Scientist: The target is a CENP-V/GFA domain-containing protein from Gammaproteobacteria: MKKITGGCLCGSVTFEVSNDFSQFHLCHCQQCQKITGSAHASNLFCKSSHITWLAGTDKTKRFDYPDRHFARVFCTECGTGLPYLVNKGKTLIVPAGSLDLDEETVLNVAPQDNIFWHERAAWYDAALAAPTFAGFPK

The starting minibinder is: GEEDVVDLDPDVEDVLTFYLVMAARQLTHKQALEYEKRALALAAQGVKSKKKFQRLLSEIADEVKKELQ

Modelled complex:
């Protein structure tokens, strides 16, 4: 099974994960908006045994949301969201943006759905209709 | 994991895993524990239809949320 590398923006934390994800969901809930600072989380799911941490685990921190089974793991140096365990440690959630993807490194799954759509950001429909530019706008 | 291990069809286990994780994000810890208990019991009943299974899991989440405020 092919491995995909990933890590934080500053390079302090690195890992690799098997390209064997079982699910890929775009979650628009308000918690996911807050934790990402964006319209939605991009959650990949796999077994917790699929990850190998390569460096920098001493520079990670876990936040567990009070009174809920919601967690975030992030680099303490740069704040990048990183893979985290749920379901009593059996399941790994990987932020898709933490992976080193390019034309030659492609996920085994595509996004299956947009969930919690009724909570989506008030500006998101406008974002979908906005024009696209290859770089800065002309 | 002996207490949470049930030999499930892989497709059923995948659906169950997703709903356990997603429901827990929207439920209190007390609600999530009860949801897990009922969801595992439902999975053990051998529901044949994935759509029916998903619908029943959603109904359990609604029931638990209402019952255990």
């Amino acid at each position: 099974m092919k491995k995909i590398t990933g890590g934080c923006l500053c390079g302090s934390v690195t890992f690799e994960v098997s390209n064997d994800f079982s699910q890929f969901h775009l979650c628009h809930c308000q918690q996911c908006q807050k934790i990402t600072g964006s319209a939605h989380a991009s959650n990949l799911f796999c077994k917790s045994s699929h990850i190998t941490w390569l460096a920098g685990t001493d520079k990670t921190k876990r936040f567990d949301y009070p009174d809920r089974h919601f967690a975030r793991v992030f680099c303490t140096e740069c704040g990048t969201g990183l893979p985290y365990l749920v379901n009593k440690g059996k399941t790994l959630i990987v932020p898709a943006g933490s992976l080193d993807l390019d034309e030659e490194t492609v996920l085994n799954v595509a996004p299956q759905d947009n969930i919690f759509w009724h909570e989506r950001a008030a500006w998101y429909d406008a974002a979908l209709a906005a024009p696209t530019f290859a770089g800065f706008p002309k | 994991g002996e207490e949470d291990v049930v030999d499930l069809d892989p497709d059923v286990e995948d659906v169950l895993t997703f709903y356990l994780v997603m429901a827990a994000r929207q439920l209190t810890h007390k609600q999530a524990l009860e949801y897990e208990k009922r969801a595992l019991a439902l999975a053990a009943q051998g529901v044949k239809s994935k759509k029916k299974f998903q619908r029943l899991l959603s109904e359990i989440a609604d029931e638990v949320k209402k019952e255990l405020q």

Where do they meet?

Colleague: The binder's first helix lies across target strand residues Gln23, His25, Phe45 and Val86, reaching loop residues Ile115 and Phe116. Its second helix meets the target's Asp67, His69 and Lys88. Every structure and outcome here is computed, not measured.

Scientist: The first step is Asp14→Pro/Arg25→Lys. Asp14 hydrogen-bonds to target Gln23, while Arg25 contacts target Gln31 and Phe70. Does this make a better predicted binder?

Colleague: No, a worse one, with no reliable pose. Proline may disturb the first helix, but either edit could be responsible.

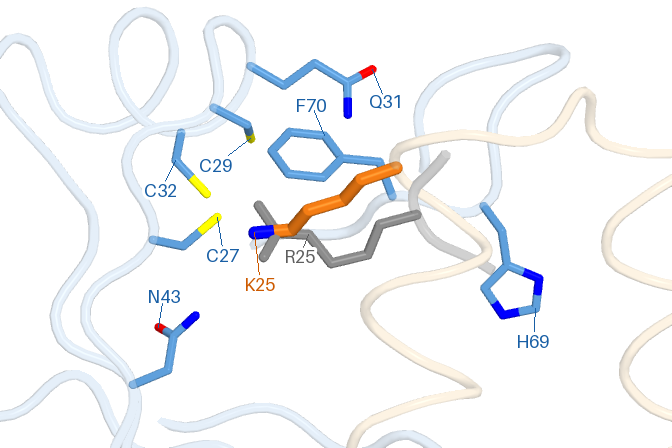
Arg25→Lys near target Gln31 and Phe70, with the old side chain gray, the new orange and target residues blue. Each close-up shows one of several predicted models, with close polar atoms joined by dashes; a bond that most other predictions lack is treated as absent in the text.

Scientist: Lys66, in the third helix, has no steady target contact. Might Lys66→Ala weaken predicted binding?

Colleague: It comes out far stronger, in fact, and becomes the working design. Alanine makes no steady contact either, and binder Phe18 and Met22 lose some packing, so contacts don't explain the gain.

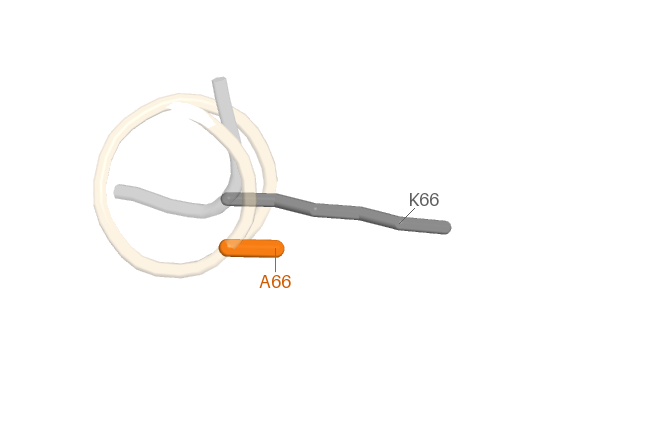
Lys66→Ala, with no target residue close enough to draw.

Scientist: Arg25 now hydrogen-bonds to target Gln31 and Tyr84 and rests against Phe70. Up, down or flat: predicted binding after Arg25→Leu?

Colleague: Sharply down, with no dependable placement. Leucine's side chain cannot hydrogen-bond, which probably suits this partly polar spot poorly.

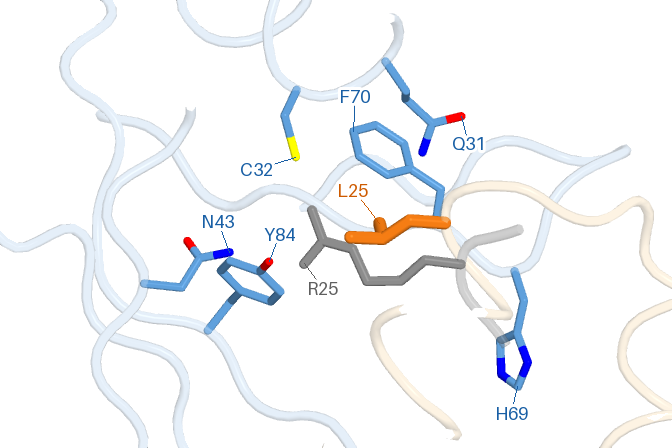
Arg25→Leu near target Gln31, Phe70 and Tyr84.

Scientist: Ala32, in the second helix, grazes target His69. Does Ala32→Met impair modelled binding?

Colleague: No, binding is left intact. Methionine lies against His69, and binder Phe18 and Met22 gain packing, but without benefit, so Ala32 stays.

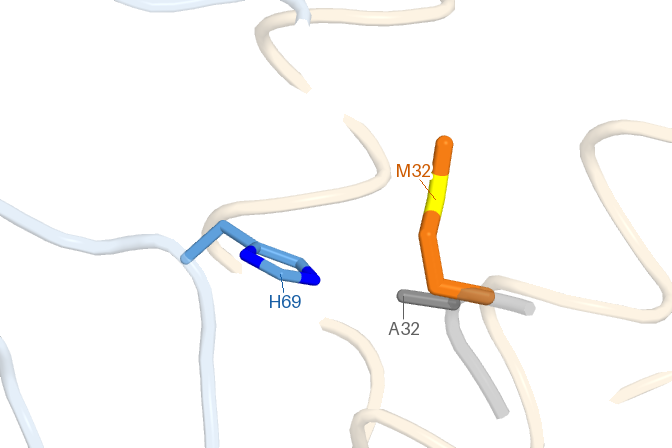
Ala32→Met beside target His69.

Scientist: Leu20, in the first helix, only brushes target Asn87. Does Leu20→Met improve predicted binding?

Colleague: No, it's about the same. Methionine brushes Asn87 too, and binder Thr28 now meets target Asp67. This peripheral position seems to accept either greasy side chain. Leu20 stays.

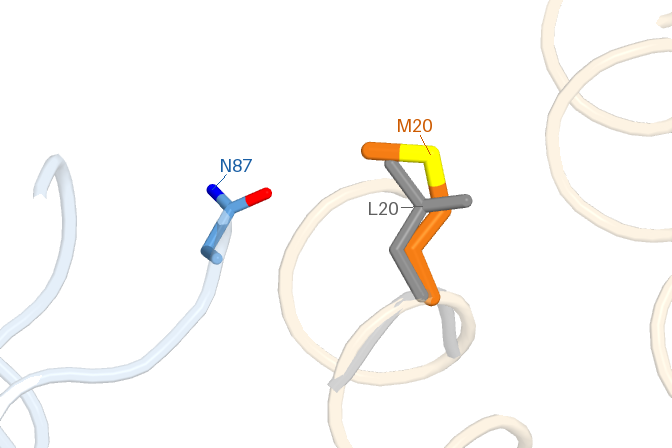
Leu20→Met beside target Asn87.

Scientist: Gln26 rests on target Phe116, and Leu27, in the binder's loop, skims target Asp67, Arg68 and His69. I wonder whether Gln26→Ser/Leu27→Tyr makes a weaker predicted binder.

Colleague: Yes, much weaker, with no convincing pose. Serine may be too short to reach Phe116, or tyrosine too bulky for the turn.

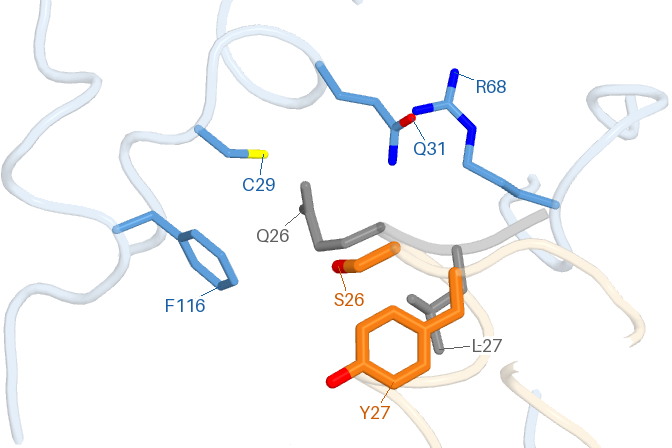
Gln26→Ser/Leu27→Tyr near target Arg68 and Phe116.

Scientist: Glu36, in the second helix, forms a salt bridge with target Lys88. Which way does computed binding go after Glu36→Phe?

Colleague: Far down, and the placement becomes uncertain. Phenylalanine cannot pair with lysine's charge, which suggests that the bridge helps anchor this helix.

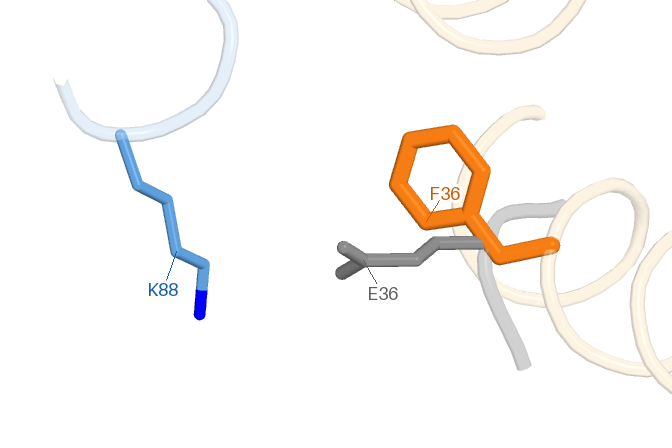
Glu36→Phe beside target Lys88.

Scientist: Asp14 sits against target Gln23, with a hydrogen bond involving the backbone. Does Asp14→Ser impair predicted binding?

Colleague: Yes, badly, and no reliable pose remains. Serine's smaller size might matter, but a backbone bond need not depend on the side chain, so the cause is unclear.

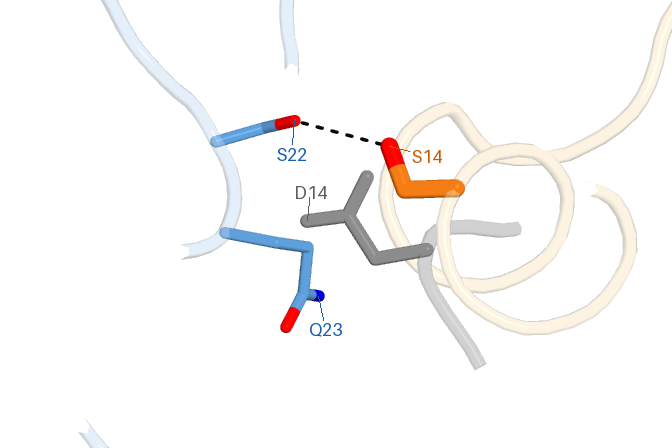
Asp14→Ser near target Ser22 and Gln23.

Scientist: Phe18 nestles against target His25 and Ile115, while Ala32 grazes target His69. Does Phe18→Arg/Ala32→Lys make a better predicted binder?

Colleague: No, a far worse one, without a trustworthy pose. Putting a charge on that largely hydrophobic patch is a plausible cause, though Lys32 could contribute.

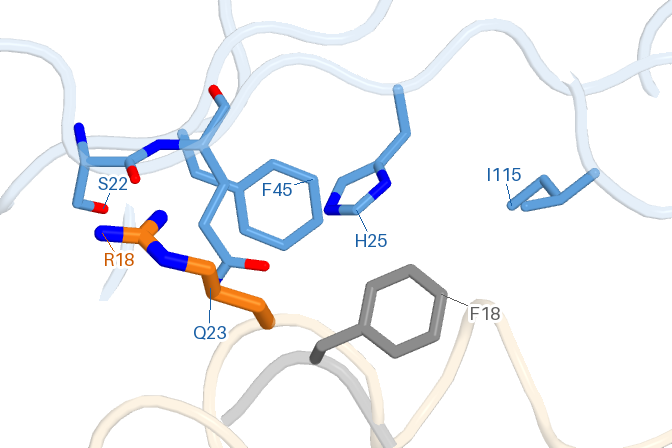
Phe18→Arg, laid onto the working design's pose, near target His25, Phe45 and Ile115.

Scientist: With Asp14 against target Gln23 and Leu20 just reaching target Asn87, would Asp14→Ser/Leu20→Phe weaken modelled binding?

Colleague: Yes, greatly, again with no settled pose. Ser14 alone does the same, so we learn only that Phe20 doesn't rescue it.

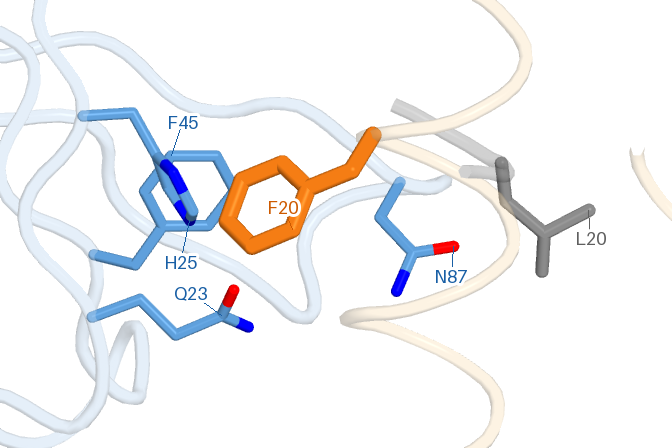
Leu20→Phe, laid onto the working design's pose, near target Phe45 and Asn87.

Scientist: His29, in the second helix, hydrogen-bonds to the backbone of target Pro66, Asp67 and Arg68, and lies against Asp67, Arg68 and His69. Up, down or flat in the prediction for His29→Lys?

Colleague: Up, and it joins Ala66 in the working design. Lysine keeps those contacts except the Arg68 hydrogen bond. Its positive charge may suit the loop's backbone oxygens and acidic Asp67.

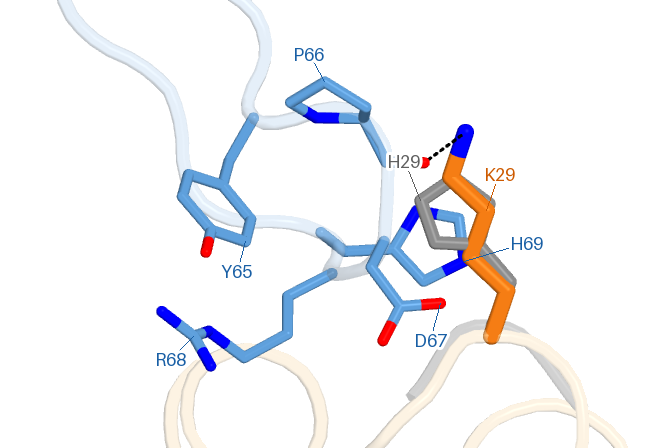
His29→Lys beside the target loop from Tyr65 to His69.

Scientist: Lys29 holds that loop, and Leu27 skims target Asp67 and Arg68. Does Leu27→Asp/Lys29→Glu impair predicted binding?

Colleague: Yes, severely. Asp27 still only skims the loop, while Glu29 trades lysine's contacts for a hydrogen bond to target His69. Both new acids may be repelled by Asp67, so their effects can't be separated.

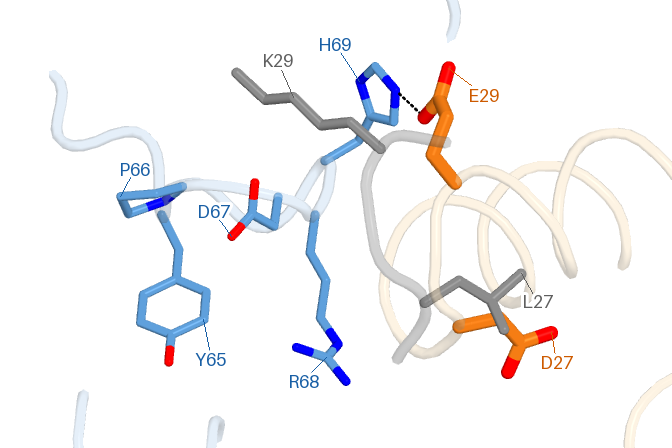
Leu27→Asp/Lys29→Glu near target Pro66, Asp67 and His69.

Scientist: Ala24 rests on target His69, and Arg25 still contacts target Gln31, Phe70 and Tyr84. Does Ala24→Gly/Arg25→Glu make a better predicted binder?

Colleague: Yes, it does, and both edits enter the working design. Gly24 makes a backbone-to-backbone hydrogen bond with His69. Glu25 keeps Gln31 and Phe70, loses the Tyr84 bond and forms a salt bridge with target Arg72. Binder Phe18 and Met22 also shift their packing. Replacing like charges with opposite ones may help, though neither edit is tested alone.

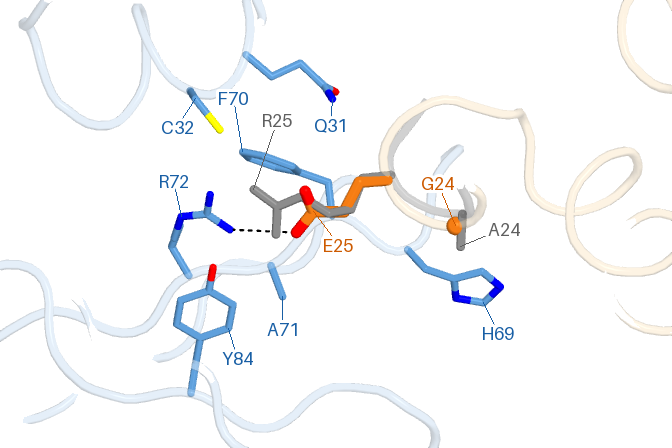
Ala24→Gly/Arg25→Glu near target His69, Phe70 and Arg72.

Scientist: Met22, in the first helix, leans on target Ile115. Could Met22→Arg weaken computed binding?

Colleague: Yes, by a lot. Arginine touches target Cys27 and Ile115, but binder Glu25 loses its bridge to target Arg72. A charge probably fits this greasy spot poorly and may disturb the neighboring pair.

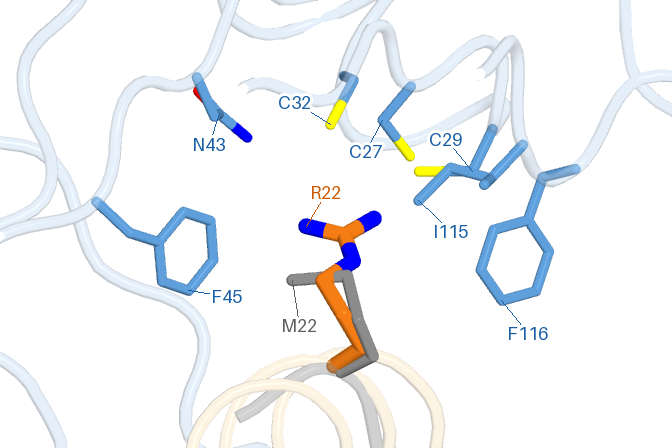
Met22→Arg near target Cys27, Phe45 and Ile115.

Scientist: Leu27 still only brushes target Asp67 and Arg68. Where does predicted binding go after Leu27→Ile?

Colleague: It's flat. Isoleucine brushes the same residues, and binder Met22 picks up target Cys27. Such a similar side chain probably changes little at this edge. Leu27 stays.

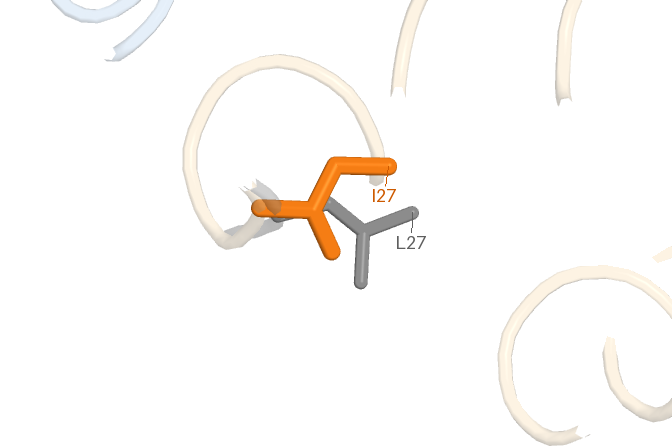
Leu27→Ile, with no target residue close enough to draw.

Scientist: Asp14 retains its backbone hydrogen bond with target Gln23. Does Asp14→Ile impair modelled binding?

Colleague: No, it's essentially unchanged, so Asp14 stays. Isoleucine keeps that bond and lies against target Ser22 and Gln23. The negative charge seems dispensable here; perhaps isoleucine supplies bulk that serine lacks, though serine is tested on an earlier design.

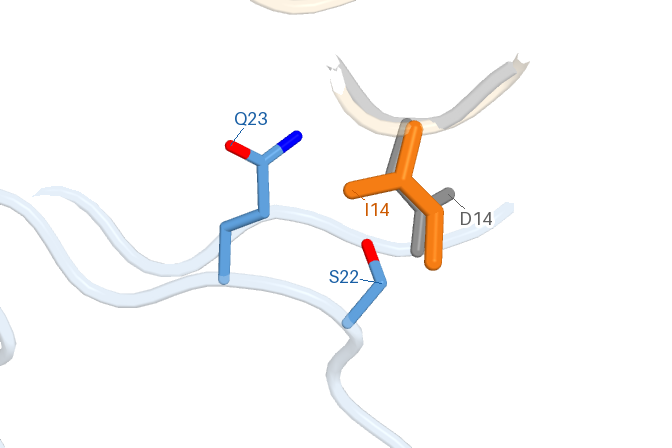
Asp14→Ile near target Ser22 and Gln23.

Scientist: Which design is best overall?

Colleague: The one carrying Ala24→Gly/Arg25→Glu/His29→Lys/Lys66→Ala, predicted to bind far better than the start, with a confidently modelled interface: GEEDVVDLDPDVEDVLTFYLVMAGEQLTKKQALEYEKRALALAAQGVKSKKKFQRLLSEIADEVKAELQ

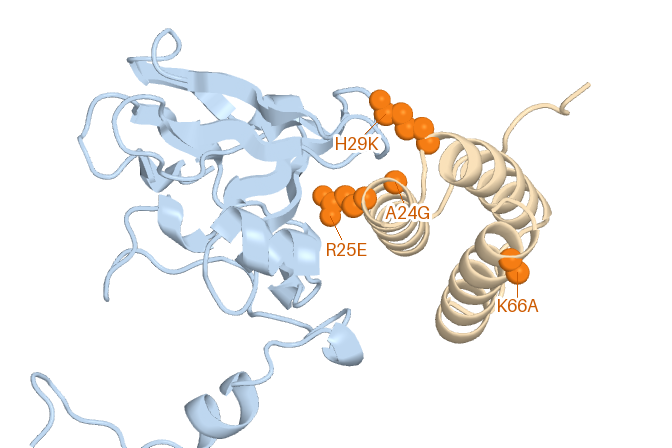
The final complex, with the target pale blue, the binder pale orange and the changed side chains as orange spheres.

Scientist: So what does this target want from a binder?

Colleague: The predictions favor a hydrophobic face on the first helix: Phe18 against target His25, Phe45 and Ile115, Val21 against Phe45 and Val86, and Met22 against Ile115. Flanking it, binder Thr17 meets target Thr91, and binder Gln26 meets target Cys29 and Phe116. Val21 and Thr17 are never varied.

Around that face, they favor matched polar contacts: binder Glu25 with target Arg72, accompanied by Gly24 bonding to target His69; binder Lys29 on the target loop around Asp67; and binder Glu36 with target Lys88. Binder position 14 accepts aspartate or isoleucine, and alanine is preferred to lysine at 66 for reasons unseen at the interface.

They disfavor Ser14, Arg22, Leu25 and Phe36 in the binder. Pro14, Arg18, Ser26, Tyr27 and acids at 27 and 29 are also suspect, though each appears only alongside another edit. Modest hydrophobic swaps at 20, 27 and 32 bring no predicted gain.